Minibinder edits against a Hyphomicrobiales ribosomal-protein-serine acetyltransferase

The target is ribosomal-protein-serine acetyltransferase from Hyphomicrobiales.

Target sequence: MALDLTTRRLQLTQVRSEDWEEYYPIISAPETSAHSDLPRAPTEKRARGFVDWMVRLSQQSKGFAWMVRDVETRELLGCIRLNSIDKRASIAVIGYEFGKPFWGNGYATETLIAVTKHCHQVMNLYRLEAWTLAGNLASGRVLTNAGFRYEGTQRRKMIIGRQRFDMRLFGRLADD

Starting minibinder and first template: REIAELSDEELSELLSEKVSEAGGADEEELDDIFDSMLSIADKAPPHQTDIVAMYMFAFFAMVEAKEAEEEQ

Folding the sequences together gives this model.
Amino acid sequence: MALDLTTRRLQLTQVRSEDWEEYYPIISAPETSAHSDLPRAPTEKRARGFVDWMVRLSQQSKGFAWMVRDVETRELLGCIRLNSIDKRASIAVIGYEFGKPFWGNGYATETLIAVTKHCHQVMNLYRLEAWTLAGNLASGRVLTNAGFRYEGTQRRKMIIGRQRFDMRLFGRLADD
Amino acid sequence: REIAELSDEELSELLSEKVSEAGGADEEELDDIFDSMLSIADKAPPHQTDIVAMYMFAFFAMVEAKEAEEEQ
Repeated sequence: MALDLTTRRLQLTQVRSEDWEEYYPIISAPETSAHSDLPRAPTEKRARGFVDWMVRLSQQSKGFAWMVRDVETRELLGCIRLNSIDKRASIAVIGYEFGKPFWGNGYATETLIAVTKHCHQVMNLYRLEAWTLAGNLASGRVLTNAGFRYEGTQRRKMIIGRQRFDMRLFGRLADD
Repeated sequence: REIAELSDEELSELLSEKVSEAGGADEEELDDIFDSMLSIADKAPPHQTDIVAMYMFAFFAMVEAKEAEEEQ
């Protein structure tokens, strides 16, 4: 209701459990793009589990998640989340992913601008954080285009399999 | 110790172990590992749920890497 957001091209609606069917193809598709750290969920069960977690995140007031849809066709394009909300510190951490067919249209930037505005102005969050793996230059550009500032690299912090990855950190303040 | 009492470092170590276990896991074991991570996510306090999200994405990346090796 008051939690839904609208942009020129997009409608952001609170994630619901039944969204898993449309979400599954987005997160299960093979990824070779430099635009995203988007994981591939290998099964429907894991996709359902992740969607259910996003629903619970909001129900427990620990975060929030929106599905991002084309305003005219209602096609699901992607998802954006507040992965965590620390109300005492007035900080949230943002994550997002978009289906590969929809990359290169400015959807991620348009979405991120709308969500950051909502976070600062309606939710009164002072600071927003995001991170990327160091090799994901496209996500870094989306963040900077939405007014996030690069704040440093945590060297070799993320472990995936036998490899370690640098994490690049970004922040945005309400009075930026 | 309760999940809510873990430091960021302790929570990260716990979740990193789960992702490492996935490297040698079959599909049923992968489901069990992911379910365990979801249980941790439900118990984590608000300021730490991003750490859980981070390692859930790392889990998916690990599974993707295993599948890519099998296809070669």

All structures and outcomes here reflect how a computational model sees the interface, and none comes from an experiment.

1. The edit F57Y adds a hydroxyl to Phe57 in binder helix 3, which rests against target Phe50 and Arg81. It is predicted to be neutral, and the template stays. Tyr57 hydrogen bonds to target Arg81 and touches target Leu38, Phe50 and Trp131. Elsewhere, binder Ala41 leaves target Trp53 and binder Tyr55 leaves target Met158, so gains and losses may cancel.

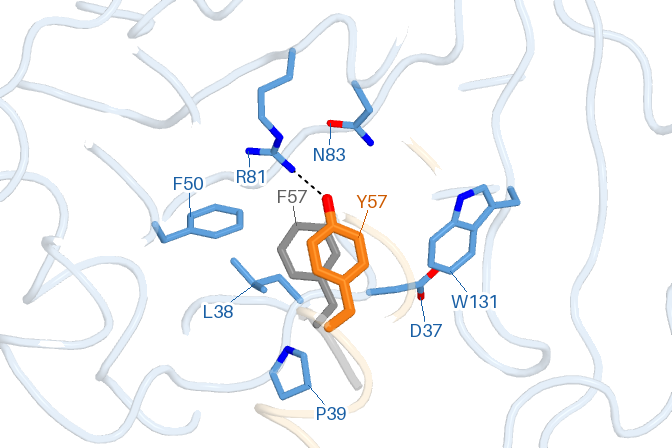
F57Y, with the old side chain in gray, the new one in orange, and target residues including Phe50, Arg81 and Trp131 in blue. The close-ups each come from a single predicted structure, whose polar contacts are dashed; only those that persist from model to model count as bonds in the text.

2. E64D shortens Glu64, which lies further along binder helix 3 against target Arg40. Predicted binding is essentially unchanged, and the edit is not kept. Asp64 holds its negative charge but has no stable partner on the target, suggesting that direct contact from this position is dispensable.

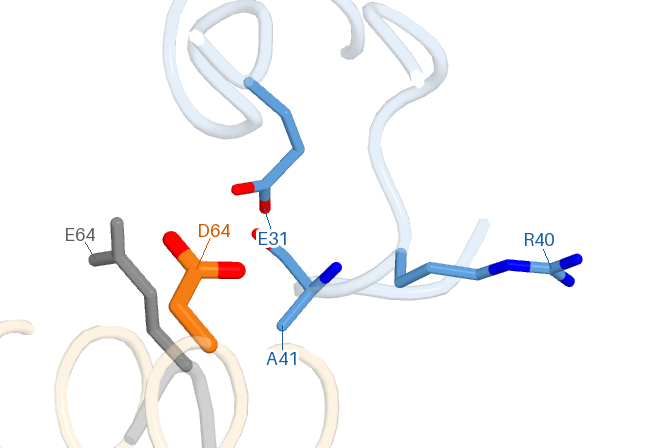
E64D beside target Glu31, Arg40 and Ala41.

3. In binder helix 2, L30Y puts an aromatic ring in place of a leucine that touches target Arg46. The edit is predicted to weaken binding and is dropped. Tyr30 still meets that arginine, but binder Glu27 loses its salt bridge to it, and binder Leu38 separates from target Trp53. The bulkier ring may disturb how the helix sits.

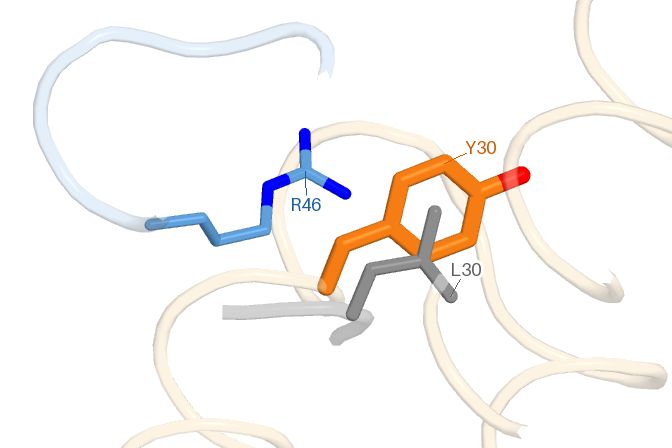
L30Y next to target Arg46.

4. D50E lengthens Asp50 in binder helix 3, which hydrogen bonds to target Asn83 and Trp131 and touches target Val93. The predicted effect is deleterious, so the aspartate stays. Glu50 keeps the Val93 and Trp131 contacts but not those with Asn83, and neighboring binder Thr49 loses its hydrogen bond to the Asn83 backbone. Although some contacts form elsewhere, this polar network seems to fit the shorter acid better.

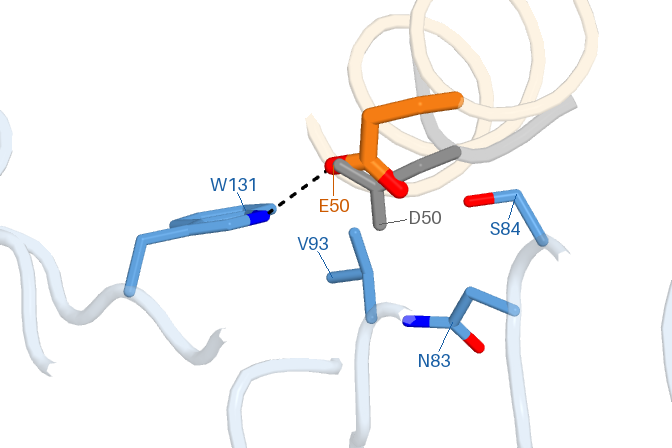
D50E among target Asn83, Ser84, Val93 and Trp131.

5. E64H exchanges the binder glutamate lying against target Arg40 for histidine. Binding is predicted to weaken, and the template is unchanged. His64 turns to other partners, hydrogen bonding to the backbone of target Ile27 and touching target Ser28. Since aspartate is tolerated without a lasting contact, the cost may come from removing negative charge near the arginine.

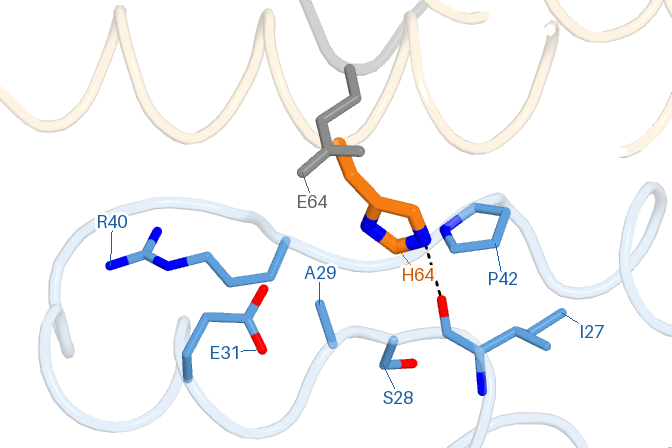
E64H with target Ile27, Ser28, Glu31 and Arg40.

6. This design combines L38N, P46W and D50S. Leu38 of binder helix 2 covers target Gly49 and Trp53, while in helix 3 Pro46 touches target Lys62 and Asp50 bonds to target Asn83 and Trp131. The set is predicted to be strongly deleterious and is discarded. The binder cannot be placed reliably on the target, so no new contacts can be read. Losing a nonpolar contact, adding bulk and shortening a hydrogen-bonding side chain could each contribute.

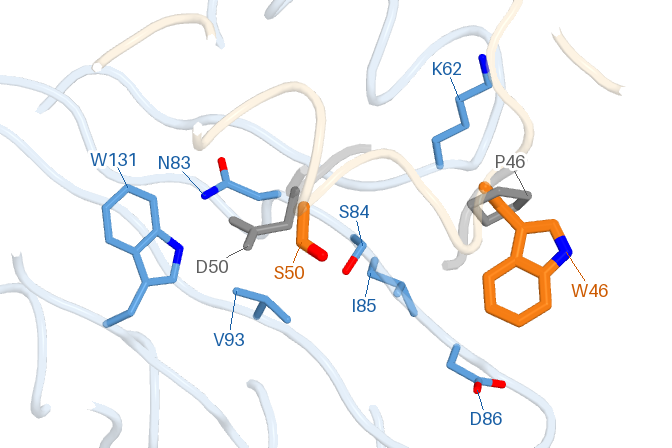
D50S and P46W, with target residues including Lys62, Asn83, Asp86 and Trp131.

7. M56H, F60Y and E69L all fall in binder helix 3. Met56 lies against target Phe50 and Trp53, Phe60 meets target Ala41, Pro42 and Phe50, and Glu69 has no consistent partner. Together the edits are predicted to weaken binding greatly, and none is kept. The position of the binder becomes uncertain. Polar groups may be unwelcome on this largely nonpolar patch, but the effects of the edits cannot be separated.

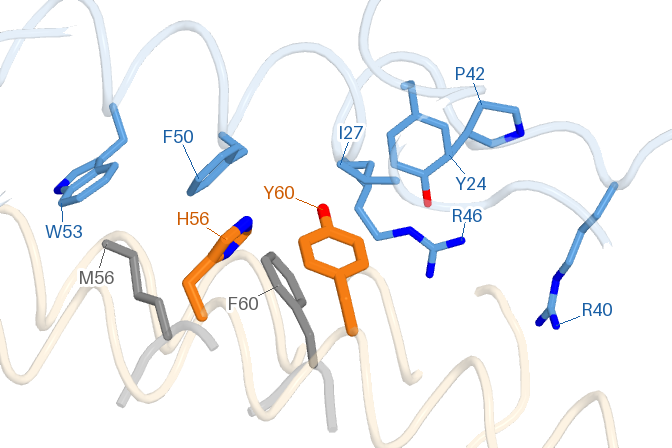
F60Y and M56H, with target residues including Pro42, Phe50 and Trp53.

8. F60W enlarges the binder ring that sits among target Ala41, Pro42 and Phe50. A large loss of binding is predicted, so Phe60 remains. Trp60 touches target Ile27 and Phe50 but gives up target Ala41 and Pro42. Further away, binder Asp50 loses its bond to target Trp131, and binder Leu30 leaves target Arg46. The indole is probably too large to sit as phenylalanine does without unsettling the rest of the interface.

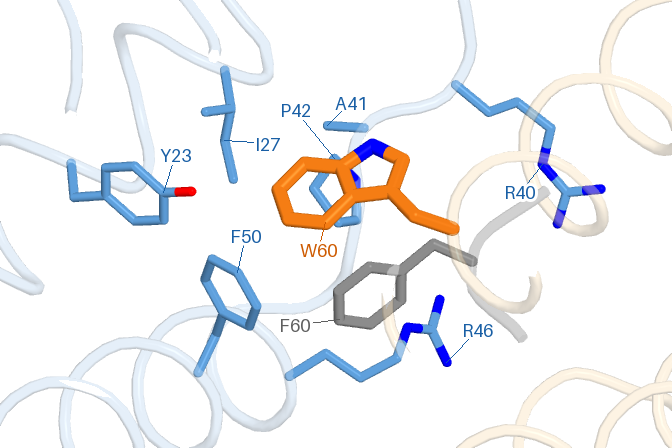
F60W among target Ile27, Ala41, Pro42 and Phe50.

9. This design makes F34Y in binder helix 2, with A58I and E67Q in helix 3. Phe34 rests on target Arg46, Ala58 on target Ile160, and Glu67 only grazes target Arg40. The combination is predicted to be highly deleterious and is set aside. Tyr34 keeps its partner, Ile58 adds target Trp131 and Met158, and Gln67 reaches target Trp103. The binder shifts as a whole, and its Asp50 loses the hydrogen bonds to target Asn83 and Trp131. That loss may outweigh the new contacts, though no single edit can be blamed.

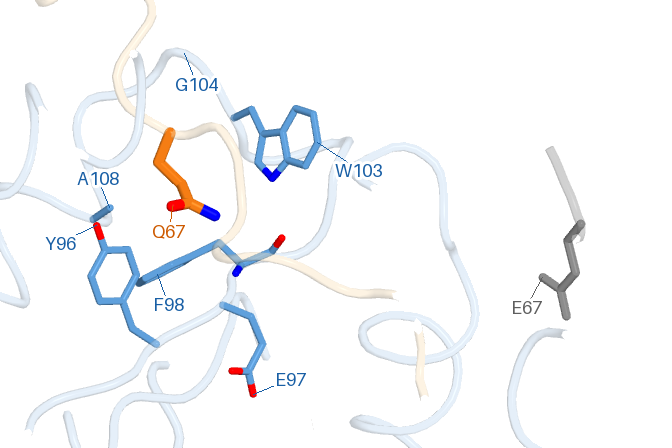
E67Q, with the old binder overlaid on the new pose, near target Tyr96, Phe98 and Trp103.

10. M56Q places an amide where binder Met56 meets target Phe50 and Trp53. It is predicted to weaken binding sharply, and the template stands. Gln56 touches only Phe50. Glutamine is close to methionine in size, so the likely problem is its polarity against these aromatic rings.

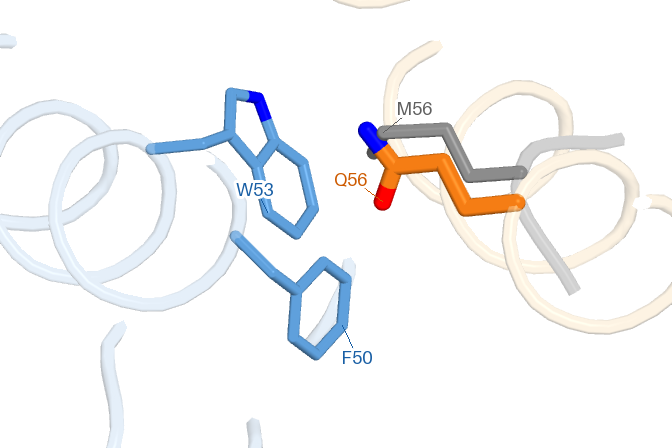
M56Q beside target Phe50 and Trp53.

11. A53F adds a phenyl ring to Ala53 in binder helix 3, which contacts target Trp53 and Asn83. The edit is predicted to strengthen binding, and this design becomes the template. Binder Phe53 retains those partners and extends to target Phe50, Met54, Leu57 and Arg81. Binder Val52 also meets target Trp53, while some contacts elsewhere lapse. The ring appears to fill a mostly nonpolar hollow that alanine leaves empty.

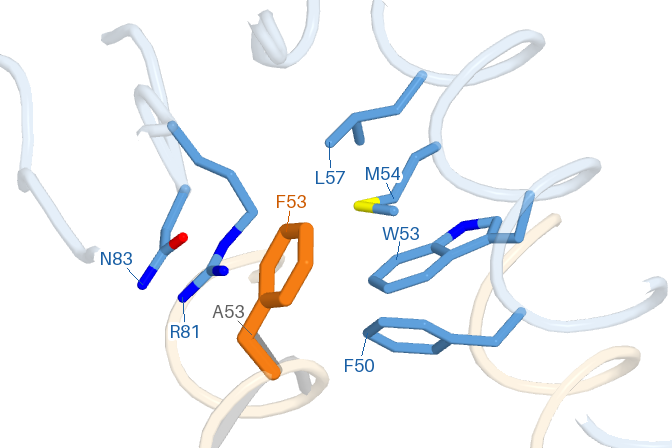
A53F among target Phe50, Trp53, Met54, Leu57, Arg81 and Asn83.

12. M54R introduces a charge at Met54 of binder helix 3, which lies against target Trp131, Met158 and Met167. The prediction is neutral relative to the Phe53 template, which keeps its methionine. Arg54 touches the same residues, perhaps because its long aliphatic stem can stand in for the methionine chain.

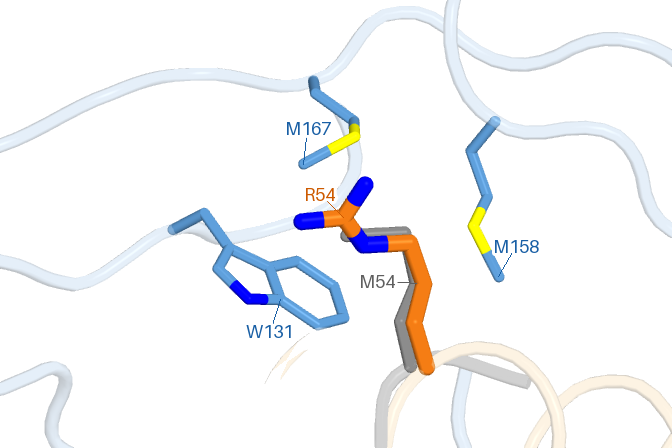
M54R with target Trp131, Met158 and Met167.

13. F57Y is now made on the Phe53 template, where binder Phe57 touches target Phe50, Arg81 and Glu97. Here it is predicted to be beneficial, and it joins the template. Tyr57 lies against target Leu38, Pro39, Trp131 and Leu133, while binder Glu27 and Leu30 gain contacts with target Arg46. The same edit is neutral in design 1, so the ring at binder position 53, one helical turn away, may change how the tyrosine settles.

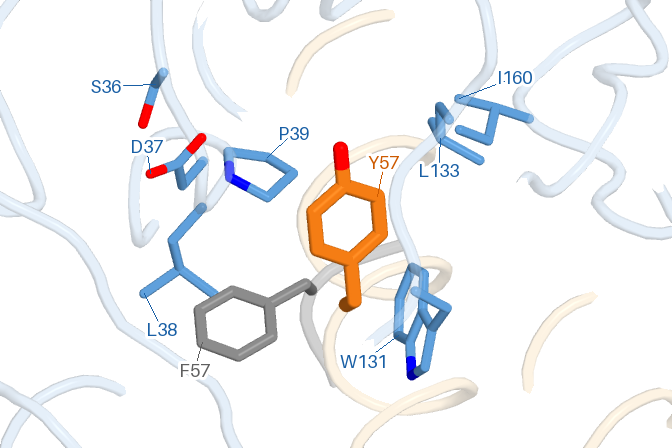
F57Y with target Leu38, Pro39, Trp131 and Leu133.

14. M56F replaces the flexible binder methionine against target Phe50 and Trp53 with an aromatic residue. Weaker binding is predicted, and the edit is left out. Phe56 has the same partners, so its own contacts do not explain the result. Backbone hydrogen bonds are lost between binder Glu27 and target Arg46 and between binder Ala41 and target Lys62, hinting that the rigid ring alters the fit of helix 2.

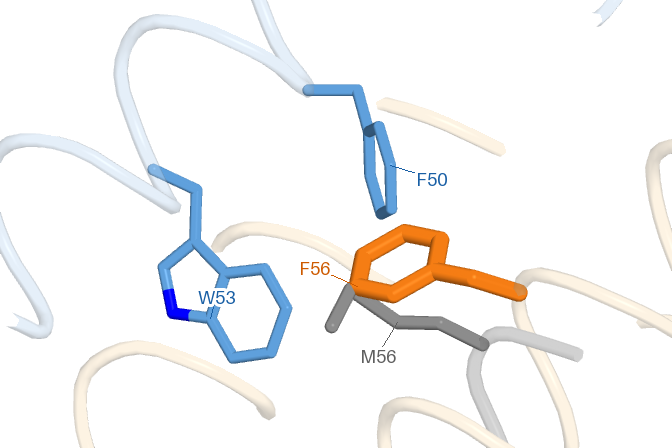
M56F beside target Phe50 and Trp53.

15. K43Q removes the charge from Lys43 at the end of binder helix 2, which just brushes target Lys62. No real change in binding is predicted, so the template keeps its lysine. Gln43 makes equally marginal contact, and the position probably contributes little to the interface.

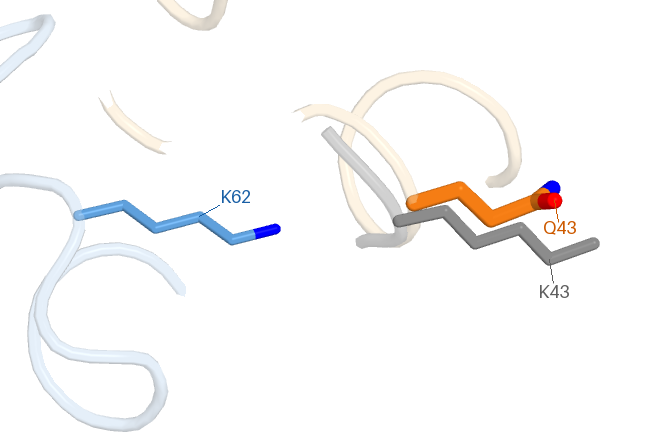
K43Q near target Lys62.

16. This design joins A41G in binder helix 2 with H47Q and M56I in helix 3. Ala41 makes a backbone hydrogen bond to target Lys62, His47 touches target Asp86, and Met56 meets target Phe50 and Trp53. The set is predicted to strengthen binding, and all three edits enter the template. Each new residue keeps its predecessor's partners. Nearby, binder Val52 gains contact with target Trp53, as does binder Phe53 with target Met54 and Leu57, while binder Asp35 loses its salt bridge to target Lys45. Helix 3 may sit more snugly, but the gain cannot be assigned to any one edit.

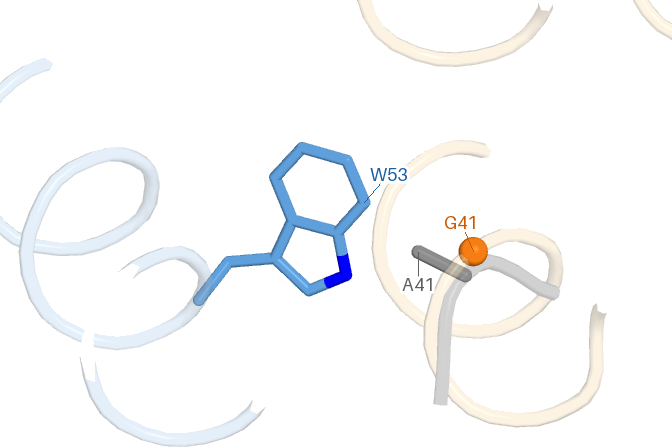
A41G next to target Trp53.

Design 16 is the best overall. It carries A41G, H47Q, A53F, M56I and F57Y, its interface is modelled with confidence, and it is predicted to bind much more strongly than the starting minibinder.

Final sequence: REIAELSDEELSELLSEKVSEAGGADEEELDDIFDSMLSIGDKAPPQQTDIVFMYIYAFFAMVEAKEAEEEQ

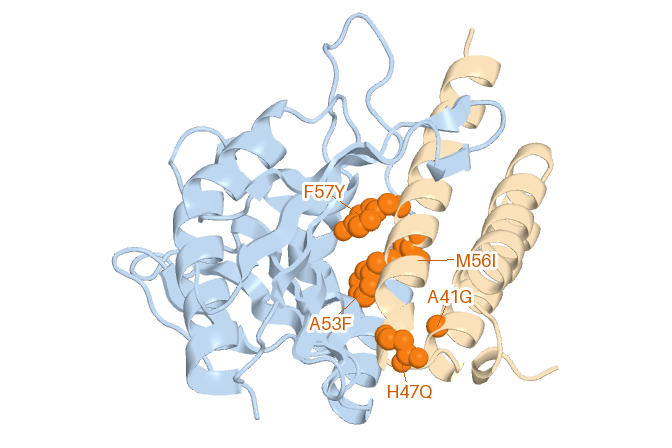
The whole final complex, with the target in pale blue, the binder in pale orange and side chains that differ from the start as orange spheres.

The predictions favor a binder whose helix 3 lays well-fitted nonpolar side chains around target Phe50 and Trp53. Binder position 53 does better with phenylalanine than alanine. With that ring present, position 57 prefers tyrosine, which in the final complex hydrogen bonds to target Arg81 and Glu97. Binder position 56 suits a medium-sized nonpolar residue, methionine or isoleucine, and position 60 suits phenylalanine against target Pro42.

Around this core, the favored designs keep the short acid of binder Asp50 bonded to target Asn83 and Trp131. In binder helix 2, Glu27 and Asp31 pair with target Arg46, Leu30 and Phe34 rest against it, Leu38 covers target Trp53, and Asp42 pairs with target Arg56, although most of these positions are not tested singly. There is latitude at binder position 43 for lysine or glutamine, at 54 for methionine or arginine, and at 64 for either acid.

The predictions disfavor glutamine or phenylalanine at binder position 56, tryptophan at 60, tyrosine at 30, glutamate at 50 and histidine at 64. Added bulk appears to help where it fills unused space, and is best avoided where it displaces the hydrogen bonds and salt bridges around target Asn83, Trp131 and Arg46.